# Editing a minibinder against an Activator of Hsp90 ATPase homologue 1/2-like protein

The target was an Activator of Hsp90 ATPase homologue 1/2-like C-terminal domain-containing protein from Planococcaceae.

Target sequence: MRAEIIQDKQGYTATFSRTLAHTPQSVWQMLTDNQKLKQWFSELSVEDLKEGGTMRFDFEDGSYEELAILEYEEGSILGFEWWKDQVHFEVRSLNRDTQLLLIETIRQITPHTAKDLTGWHVCLDVIQARLDGAEIDRDQEWQKELPEYERLLDSLTGSLG

Starting binder sequence: MPILTFRFPGNATIEIYADGDFEVIDEEEYNELTDEEKEEVERLARLAARFARRNGPAIFLLYQRILELFERRRRRRRQ

Backbone model:
């Protein structure tokens, strides 16, 4: 399911929602256990898991960036800086399933916003596949979804012209 | 053919190639960056080439880093 994007005074909010046939604990571990994180986002890791703590983004040249954890609630909420934007994960019980929300605040749509949204979409597809014990072709998912996110953003920015 | 194009509205456009080289289109704003800032653009472009079409959130992060260099130059111009 593709993100819903809402314009507000501060810019835009993109909300991804997935219903997963797995426990909240197992979904939470996909977000917070570094061995699990590597399965869907190998550059990203937890350095200090708490409010005011740190996510770490490792670049391939040995440099890295520290991203402040802005919101933290054990088992349910992990929100952190994404440069000047914010990324917020939320894990909720939903009957026998788990709802995983990914909410990104976006100050400004840029020529690269579609790539960012597509990347998060594919990350969520990989999370589900890993929990299900299934194989997934990330490049194929990317190629399929990128034009859809480009069209979605074009409809938002071109609706007034 | 570039593998990635960074368009900075109101600023330069940077075309990035698979080997990490890049070409600047409408280079006026780029030419006003300091030597240190140009070196950082080169580093960020090489990193972006490595992430290319496979890691969109990483590409976005690198794009934002380059955008900040142009915004820093813009702030200097106003002062």
């Amino acid at each position: 399911m593709r993100a819903e994007i809402i314009q507000d005074k501060q810019g835009y909010t993109a909300t991804f929602s997935r219903t997963l046939a797995h426990t909240p604990q197992s979904v939470w571990q996909m977000l917070t256990d570094n061995q699990k994180l590597k399965q869907w986002f190998s550059e990203l890791s937890v350095e200090d898991l708490k409010e005011g703590g740190t996510m770490r983004f490792d670049f391939e040249d040995g440099s890295y960036e520290e991203l402040a954890i802005l919101e933290y609630e054990e088992g349910s909420i992990l929100g952190f800086e994404w440069w000047k934007d914010q990324v917020h994960f939320e894990v909720r019980s939903l009957n026998r399933d788990t709802q995983l929300l990914l909410i990104e605040t976006i100050r400004q749509i840029t020529p690269h916003t579609a790539k960012d949204l597509t990347g998060w979409h594919v990350c969520l597809d990989v999370i589900q596949a890993r929990l299900d014990g299934a194989e997934i072709d990330r490049d194929q998912e990317w190629q399929k979804e990128l034009p859809e996110y480009e069209r979605l953003l074009d409809s938002l920015t071109g609706s007034l012209g | 053919m570039p593998i990635l194009t960074f368009r900075f509205p109101g600023n330069a456009t940077i075309e990035i190639y698979a080997d990490g080289d890049f070409e600047v289109i409408d280079e006026e704003e780029y030419n006003e960056l300091t030597d240190e800032e140009k070196e950082e653009v080169e580093r960020l472009a090489r990193l972006a080439a490595r992430f290319a079409r496979r890691n969109g959130p990483a590409i976005f992060l690198l794009y934002q880093r380059i955008l900040e260099l142009f915004e820093r130059r813009r702030r200097r111009r106003r002062q």

All structures and binding changes described here were predicted by computation, and none was observed experimentally.

## Round 1: Ala58Gln

Ala58Gln improved predicted binding over the starting design. In the binder loop before helix 3, alanine had touched only the target's Phe57. Glutamine kept that contact, reached the target's Phe41 and Glu43, and hydrogen-bonded to the latter. A longer side chain with a polar tip probably suited this mix of aromatic and acidic neighbors. The edit was carried forward as the running best.

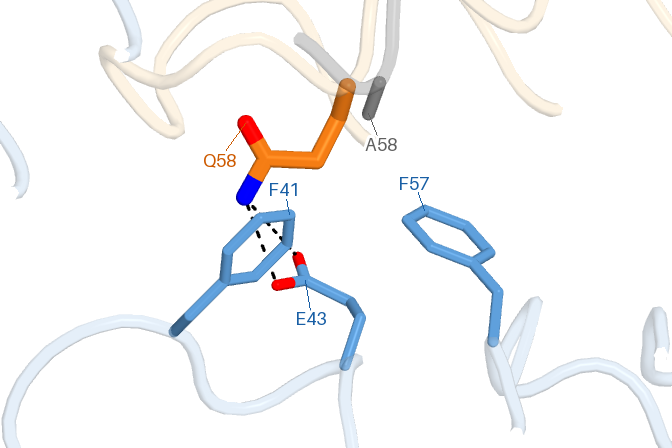
Ala58Gln near the target's Phe41, Glu43 and Phe57, with the old side chain gray, the new one orange and target residues blue. These views use one predicted model apiece and draw its polar contacts as dashes; the discussion ignores those that don't recur across predictions.

## Round 2: Leu4Gly + Phe60Ile + Gln64Tyr

With Leu4Gly + Phe60Ile + Gln64Tyr, the binder was predicted to bind worse than the running best. Glycine gave up leucine's faint contact with the target's Lys115. In helix 3, isoleucine kept phenylalanine's contacts with the target's Trp82, His112 and Asp116 but lost Thr113, while tyrosine added the target's Lys84 to an existing contact with Trp83. Glycine may have loosened strand 1, but the edits were not separated, and all were dropped.

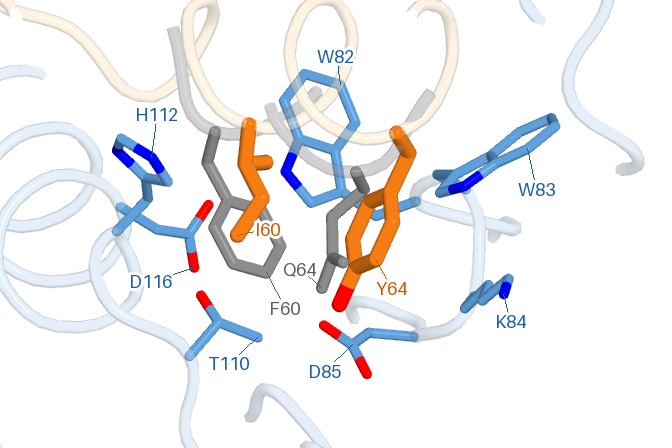
Phe60Ile and Gln64Tyr among target residues including Trp82, Trp83, Lys84, His112 and Asp116.

## Round 3: Arg7Lys

Arg7Lys left predicted binding essentially unchanged. Both side chains lay against the target's Pro111 from strand 1, and the lysine variant added a backbone hydrogen bond to the target's His112. The swap preserved a long, positive side chain, and the extra bond brought no evident benefit. Arginine stayed.

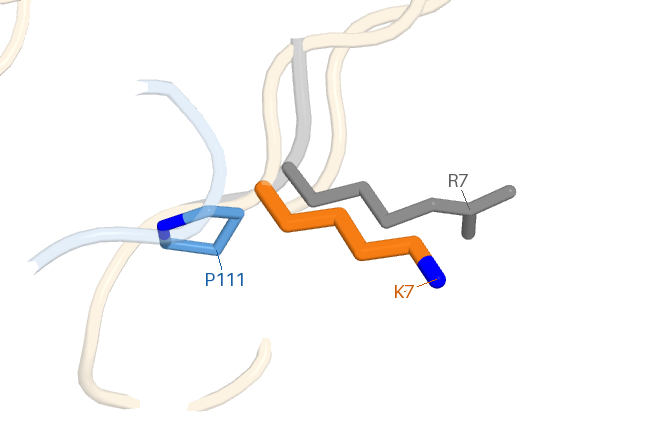
Arg7Lys beside the target's Pro111.

## Round 4: Phe60Ser

Phe60Ser greatly improved predicted binding. Phenylalanine, near the start of helix 3, had rested against the target's Trp82, His112, Thr113 and Asp116. Serine kept the His112 contact, hydrogen-bonded to the target's Thr110 and made a backbone hydrogen bond to Asp116. The binder's Gln58 also gained a backbone bond to that aspartate, and its Ile59 reached the target's His112.

The ring had apparently occupied a largely polar site better served by a small hydroxyl, and removing it may have let the helix settle more favorably. This design became the running best.

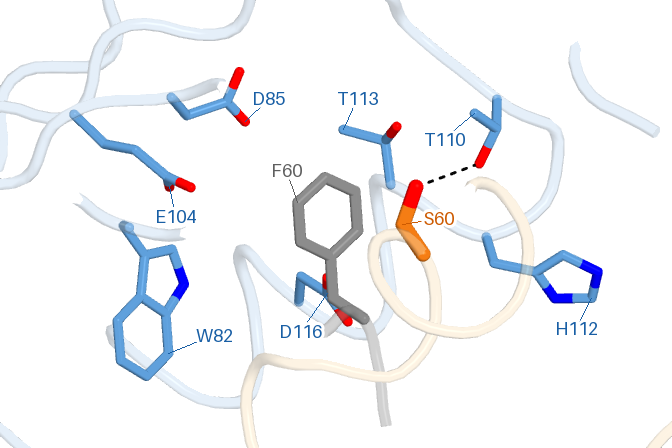
Phe60Ser with target residues including Trp82, Thr110, His112, Thr113 and Asp116.

## Round 5: Ser60Ala

Predicted binding fell sharply with Ser60Ala. Alanine still touched the target's His112 and Asp116, but serine's hydrogen bonds to the target's Thr110 and Asp116 disappeared. So did the backbone bonds from the binder's Gln58 and Ile59 to that aspartate. Alanine is essentially serine without its hydroxyl, so the comparison suggested that small size alone was insufficient and that the hydroxyl helped organize the nearby bonds. Serine was retained.

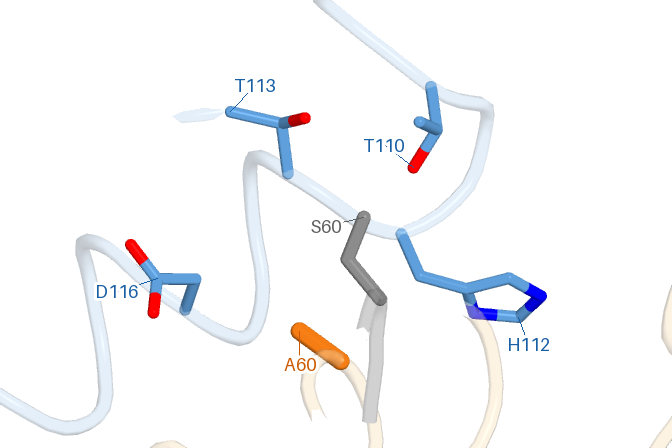
Ser60Ala near the target's Thr110, His112, Thr113 and Asp116.

## Round 6: Tyr63Leu

The Tyr63Leu variant was predicted to bind far worse. From helix 3, tyrosine had covered the target's Thr110, Pro111 and His112. With leucine, the binder could not be placed reliably, so no new contacts could be read. Aromatic rings often sit well against proline and histidine, and a shorter, branched side chain may have been a poor substitute. The edit was discarded.

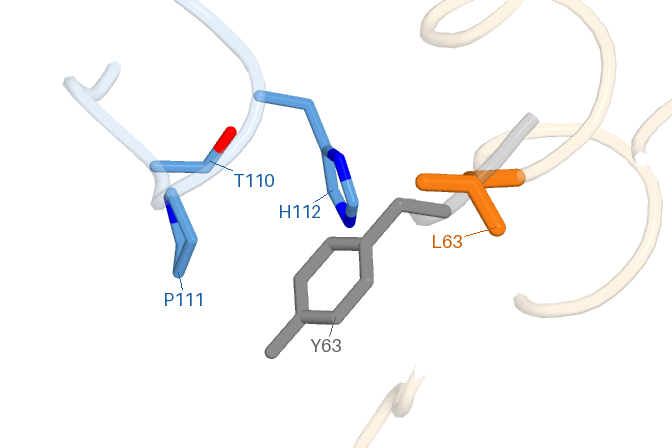
Tyr63Leu alongside the target's Thr110, Pro111 and His112.

## Round 7: Tyr63Gln

Tyr63Gln also greatly reduced predicted binding. Glutamine merely grazed the target's His112 and lost tyrosine's contacts with Thr110 and Pro111. Nearby, the binder's Ser60 lost its hydrogen bond to the target's Thr110, though it gained one to Asp116. Since neither a hydrophobic nor a polar replacement sufficed, tyrosine's broad ring was probably what this surface needed. Tyrosine stayed.

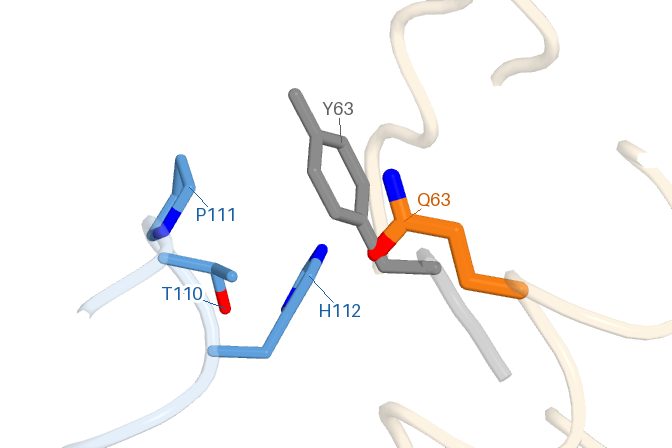
Tyr63Gln next to the target's Thr110, Pro111 and His112.

## Round 8: Phe6Arg

Phe6Arg caused a large drop in predicted binding. The strand 1 phenylalanine had leaned against the target's His112, whereas the arginine variant yielded no trustworthy bound arrangement. A flexible, charged side chain may have disturbed either that contact or the binder's own fold. The running best kept phenylalanine.

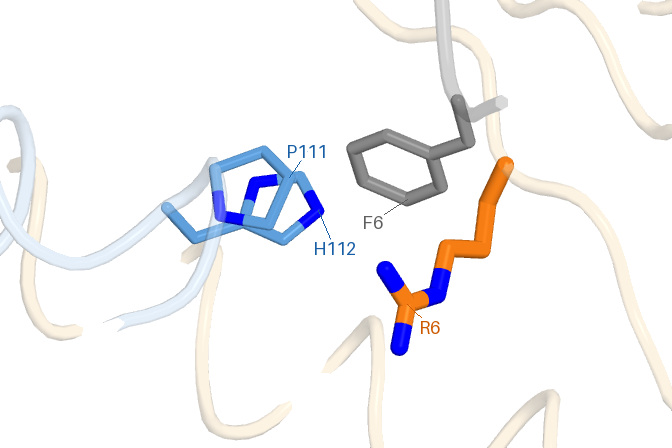
Phe6Arg near the target's Pro111 and His112.

## Round 9: Phe6Trp

With Phe6Trp, the design was again predicted to bind far worse. Tryptophan still met the target's His112, but the binder's Leu4 and Ile59 both lost the target's Lys115. The binder's Gln58 exchanged its backbone bond to the target's Asp116 for a hydrogen bond to Glu43. The double ring may have been too bulky, shifting its neighbors while preserving its own contact. It was not kept.

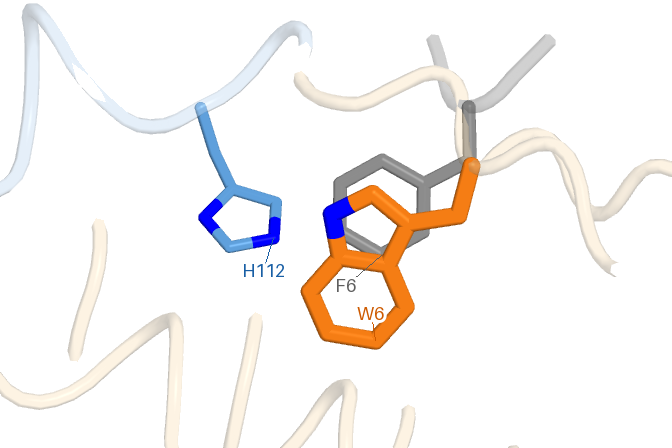
Phe6Trp beside the target's His112.

## Round 10: Arg54Lys

Arg54Lys made no appreciable difference to predicted binding. From helix 2, lysine formed the same salt bridges as arginine with the target's Glu43 and Glu60. Either positive group seemed adequate for this acidic patch, and the running best retained arginine.

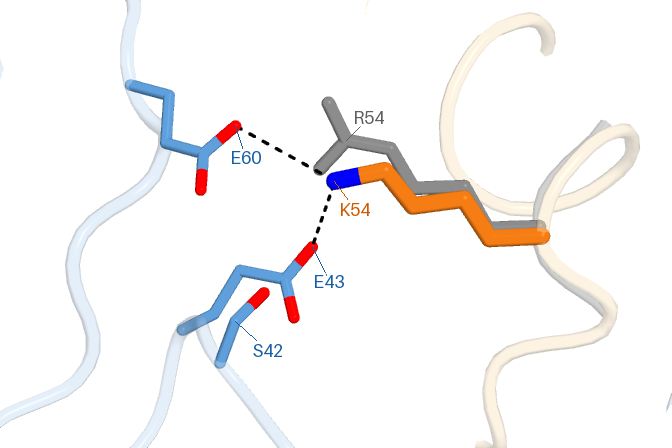
Arg54Lys with the target's Ser42, Glu43 and Glu60.

## Round 11: Phe6Leu + Gln58Ala + Ser60Phe

Phe6Leu + Gln58Ala + Ser60Phe reduced predicted binding by a wide margin. Leucine preserved contact with the target's His112, while the other edits restored starting residues. Alanine touched the target's Phe57, and phenylalanine lay against Trp82 and Asp116. The backbone bonds from binder positions 58 to 60 to the target's Asp116 vanished, as did serine's bond to Thr110. Undoing the earlier gains plausibly explained the drop, leaving leucine's own effect unknown. None of these edits was kept.

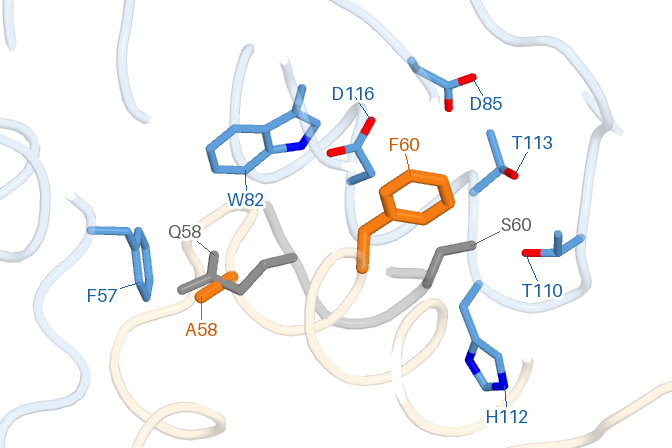
Ser60Phe and Gln58Ala among target residues including Phe57, Trp82, Thr110, His112 and Asp116.

## Round 12: Phe51Asp + Leu61Ile + Gln64Met

Together, Phe51Asp + Leu61Ile + Gln64Met improved predicted binding. In helix 3, isoleucine kept leucine's contacts with the target's Trp82 and Trp83 and added a backbone hydrogen bond to Asp116. Glutamine had touched the target's Thr110, and methionine also reached Trp83 and Gln108, as suits a flexible, nonpolar side chain beside a tryptophan.

In helix 2, aspartate made no lasting target contact, giving up phenylalanine's contacts with the target's Glu43, Phe57 and Phe59. The binder's Leu47 and Arg43 picked up the target's Phe57 and Phe59, respectively, although the arginine lost its salt bridge to the target's Asp61. No single edit could be credited, and the whole set entered the running best.

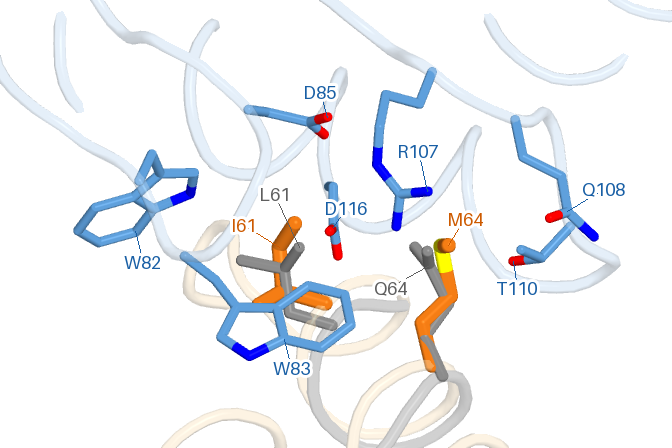
Leu61Ile and Gln64Met with target residues including Trp82, Trp83, Gln108, Thr110 and Asp116.

## Round 13: Ser60Phe

Ser60Phe, made alone on the new running best, greatly reduced predicted binding. Serine had hydrogen-bonded to the target's Thr110 and Thr113 and made a backbone bond to Asp116. Phenylalanine replaced those bonds with surface contact against the target's Trp82, His112 and Asp116. The result mirrored round 4 and supported the inference that this site preferred a small hydrogen-bonding residue. Serine remained.

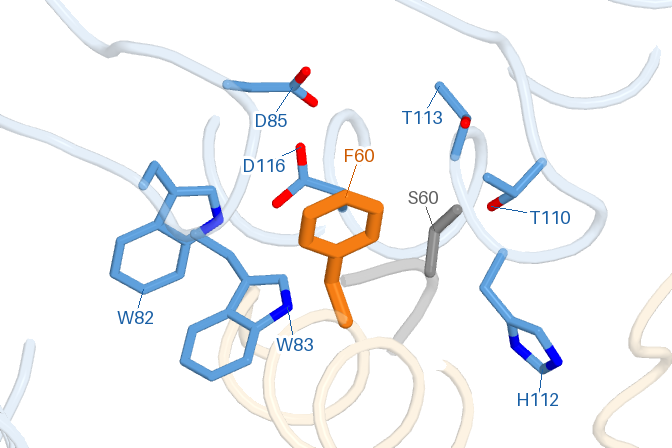
Ser60Phe near target residues including Trp82, Thr110, His112, Thr113 and Asp116.

## Round 14: Pro57Tyr + Tyr63Asn + Glu68Gln

The design carrying Pro57Tyr + Tyr63Asn + Glu68Gln was predicted to bind far worse. The loop proline had nestled against the target's Phe41, Asp116, Gly119 and Trp120. The binder's Tyr63 had covered the target's Thr110 to His112, and its Glu68 had formed a salt bridge with the target's Lys84. The new complex was too uncertain to interpret. Given rounds 6 and 7, losing the ring at position 63 might have been enough, so the other edits could not be judged. All were dropped.

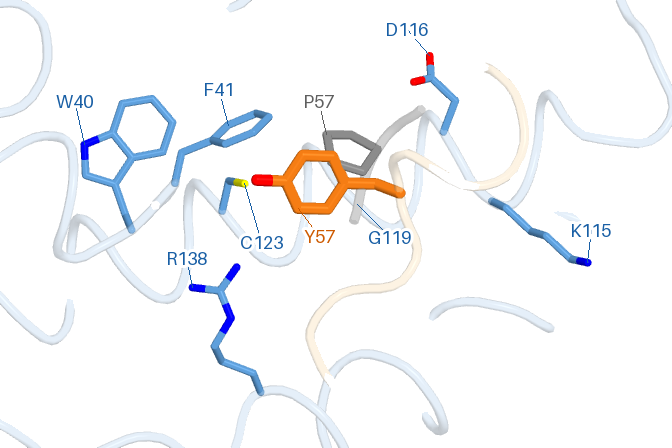
Pro57Tyr among target residues including Phe41, Lys115, Asp116 and Gly119.

## Round 15: Arg7Glu

Predicted binding was about the same after Arg7Glu. This strand 1 position had lost its contact with the target's Pro111 in round 4, and neither arginine nor glutamate now engaged the target consistently. That probably explained why even a charge reversal was tolerated. The edit was not carried forward.

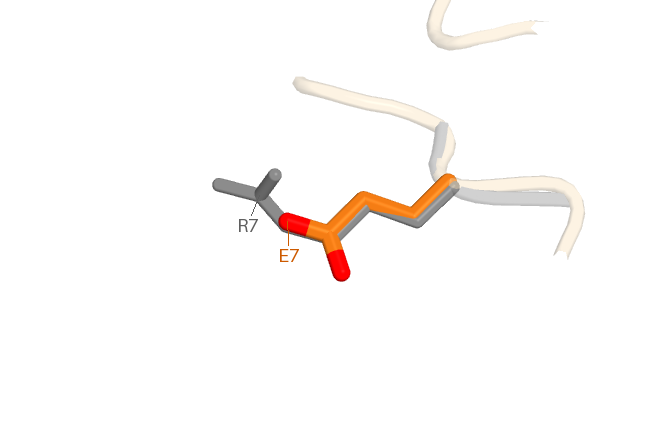
Arg7Glu, with no target residue close enough to be drawn.

## Round 16: Phe6Tyr

Phe6Tyr left predicted binding effectively unchanged. Tyrosine rested against the target's His112 as phenylalanine had. Set beside the arginine and tryptophan results, this suggested that the position suited a single aromatic ring, with room for an added hydroxyl. Phenylalanine stayed in the running best.

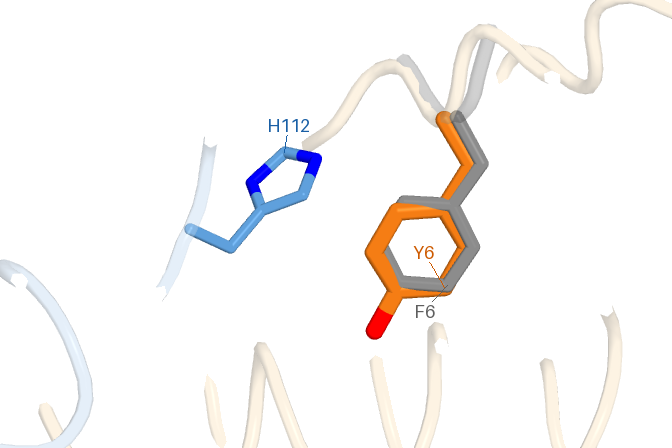
Phe6Tyr next to the target's His112.

## Round 17: Asn55Lys + Ile59Leu + Arg65Lys

Asn55Lys + Ile59Leu + Arg65Lys produced no clear change in predicted binding. In the loop, Lys55 turned asparagine's hydrogen bond with the target's Asp139 into a salt bridge and still touched Trp142. In helix 3, Leu59 kept the target's Lys115 and the backbone bond to Asp116 but lost His112. The binder's Lys65 preserved the salt bridge to the target's Glu65 and the contact with Trp83.

Elsewhere, the binder's Asp51 came close to the target's like-charged Asp116. Gains and losses may have canceled, or each may have been minor. The running best was left as it was.

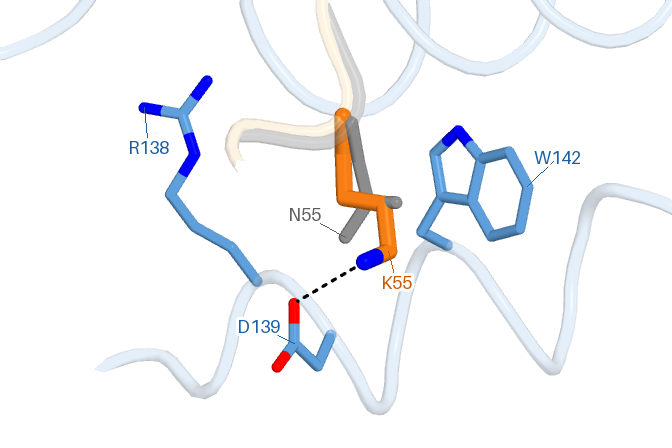
Asn55Lys near the target's Arg138, Asp139 and Trp142.

## Round 18: Arg43Lys

With Arg43Lys, the binder was predicted to bind about as well as before. Like arginine, this helix 2 lysine lay against the target's Phe59, and it added a hydrogen bond to the target's Ser63. The long stem of either residue could apparently serve beside the ring, while the new bond gave no evident advantage. Arginine was retained.

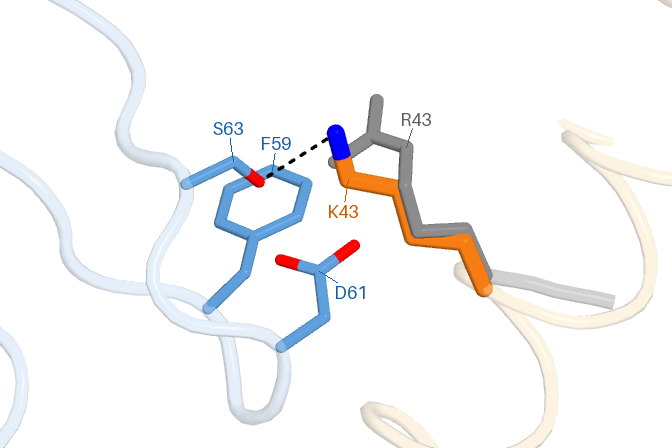
Arg43Lys with the target's Phe59, Asp61 and Ser63.

## Round 19: Leu4Tyr

Leu4Tyr sharply reduced predicted binding. Both residues touched the target's Lys115 from strand 1, so the contacts did not explain the loss. The larger ring may have fitted poorly there, but that remained conjecture. Leucine was kept.

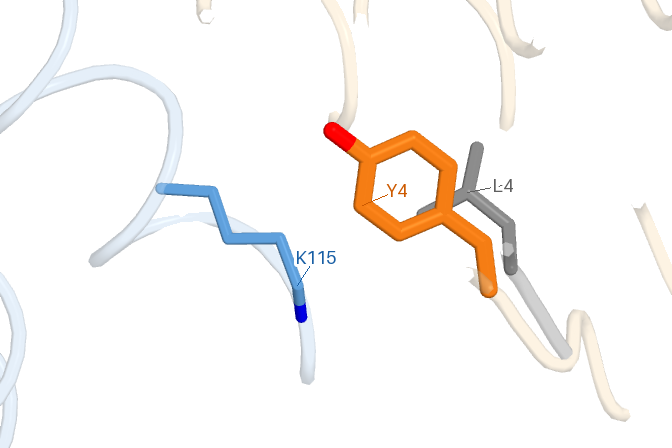
Leu4Tyr beside the target's Lys115.

## The final design

The overall best was the design from round 12, carrying Phe51Asp + Ala58Gln + Phe60Ser + Leu61Ile + Gln64Met. It was predicted to bind far better than the starting design, with a confidently modelled interface.

Final binder sequence: MPILTFRFPGNATIEIYADGDFEVIDEEEYNELTDEEKEEVERLARLAARDARRNGPQISILYMRILELFERRRRRRRQ

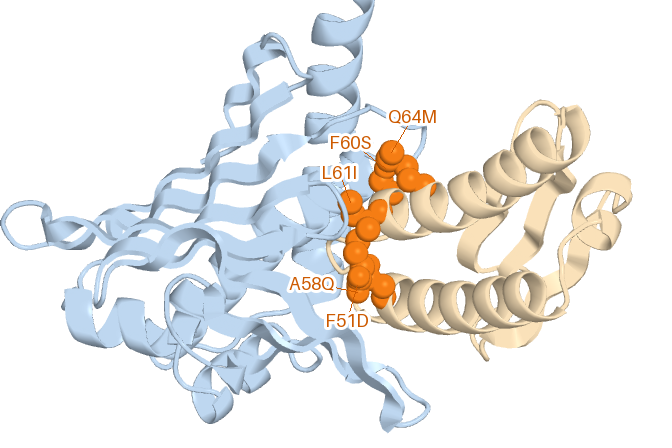
The whole final complex, with the target pale blue, the binder pale orange and side chains that differ from the start as orange spheres.

## What this target wants from a binder

The predictions favored a polar anchor at the start of helix 3. Binder residues 58 to 61 made backbone hydrogen bonds to the target's Asp116, while the binder's Ser60 bonded to the target's Thr110 and Thr113. Position 60 did best with a small, hydroxyl-bearing side chain, and position 58 did better with glutamine than alanine.

Around that anchor, the predictions favored tyrosine at binder position 63, over the target's Thr110 to His112, and phenylalanine or tyrosine at binder position 6, against the target's His112. Leucine was the preferred residue at binder position 4, beside the target's Lys115. The binder's Ile61 and Met64 supplied nonpolar contact around the target's Trp82 and Trp83, and its Pro57 sat against the target's Phe41 and Trp120, though none of these was tested alone.

Charged contacts completed the modelled interface. The binder's Arg50 and Arg54 met the target's Glu43 and Glu60, its Arg65 met the target's Glu65, and its Glu68 met the target's Lys84. Lysine served about as well as arginine at binder positions 43 and 54, and position 7 tolerated either charge.

The predictions argued against alanine or phenylalanine at binder position 60, losing the ring at 63, arginine or tryptophan at 6, and tyrosine at 4.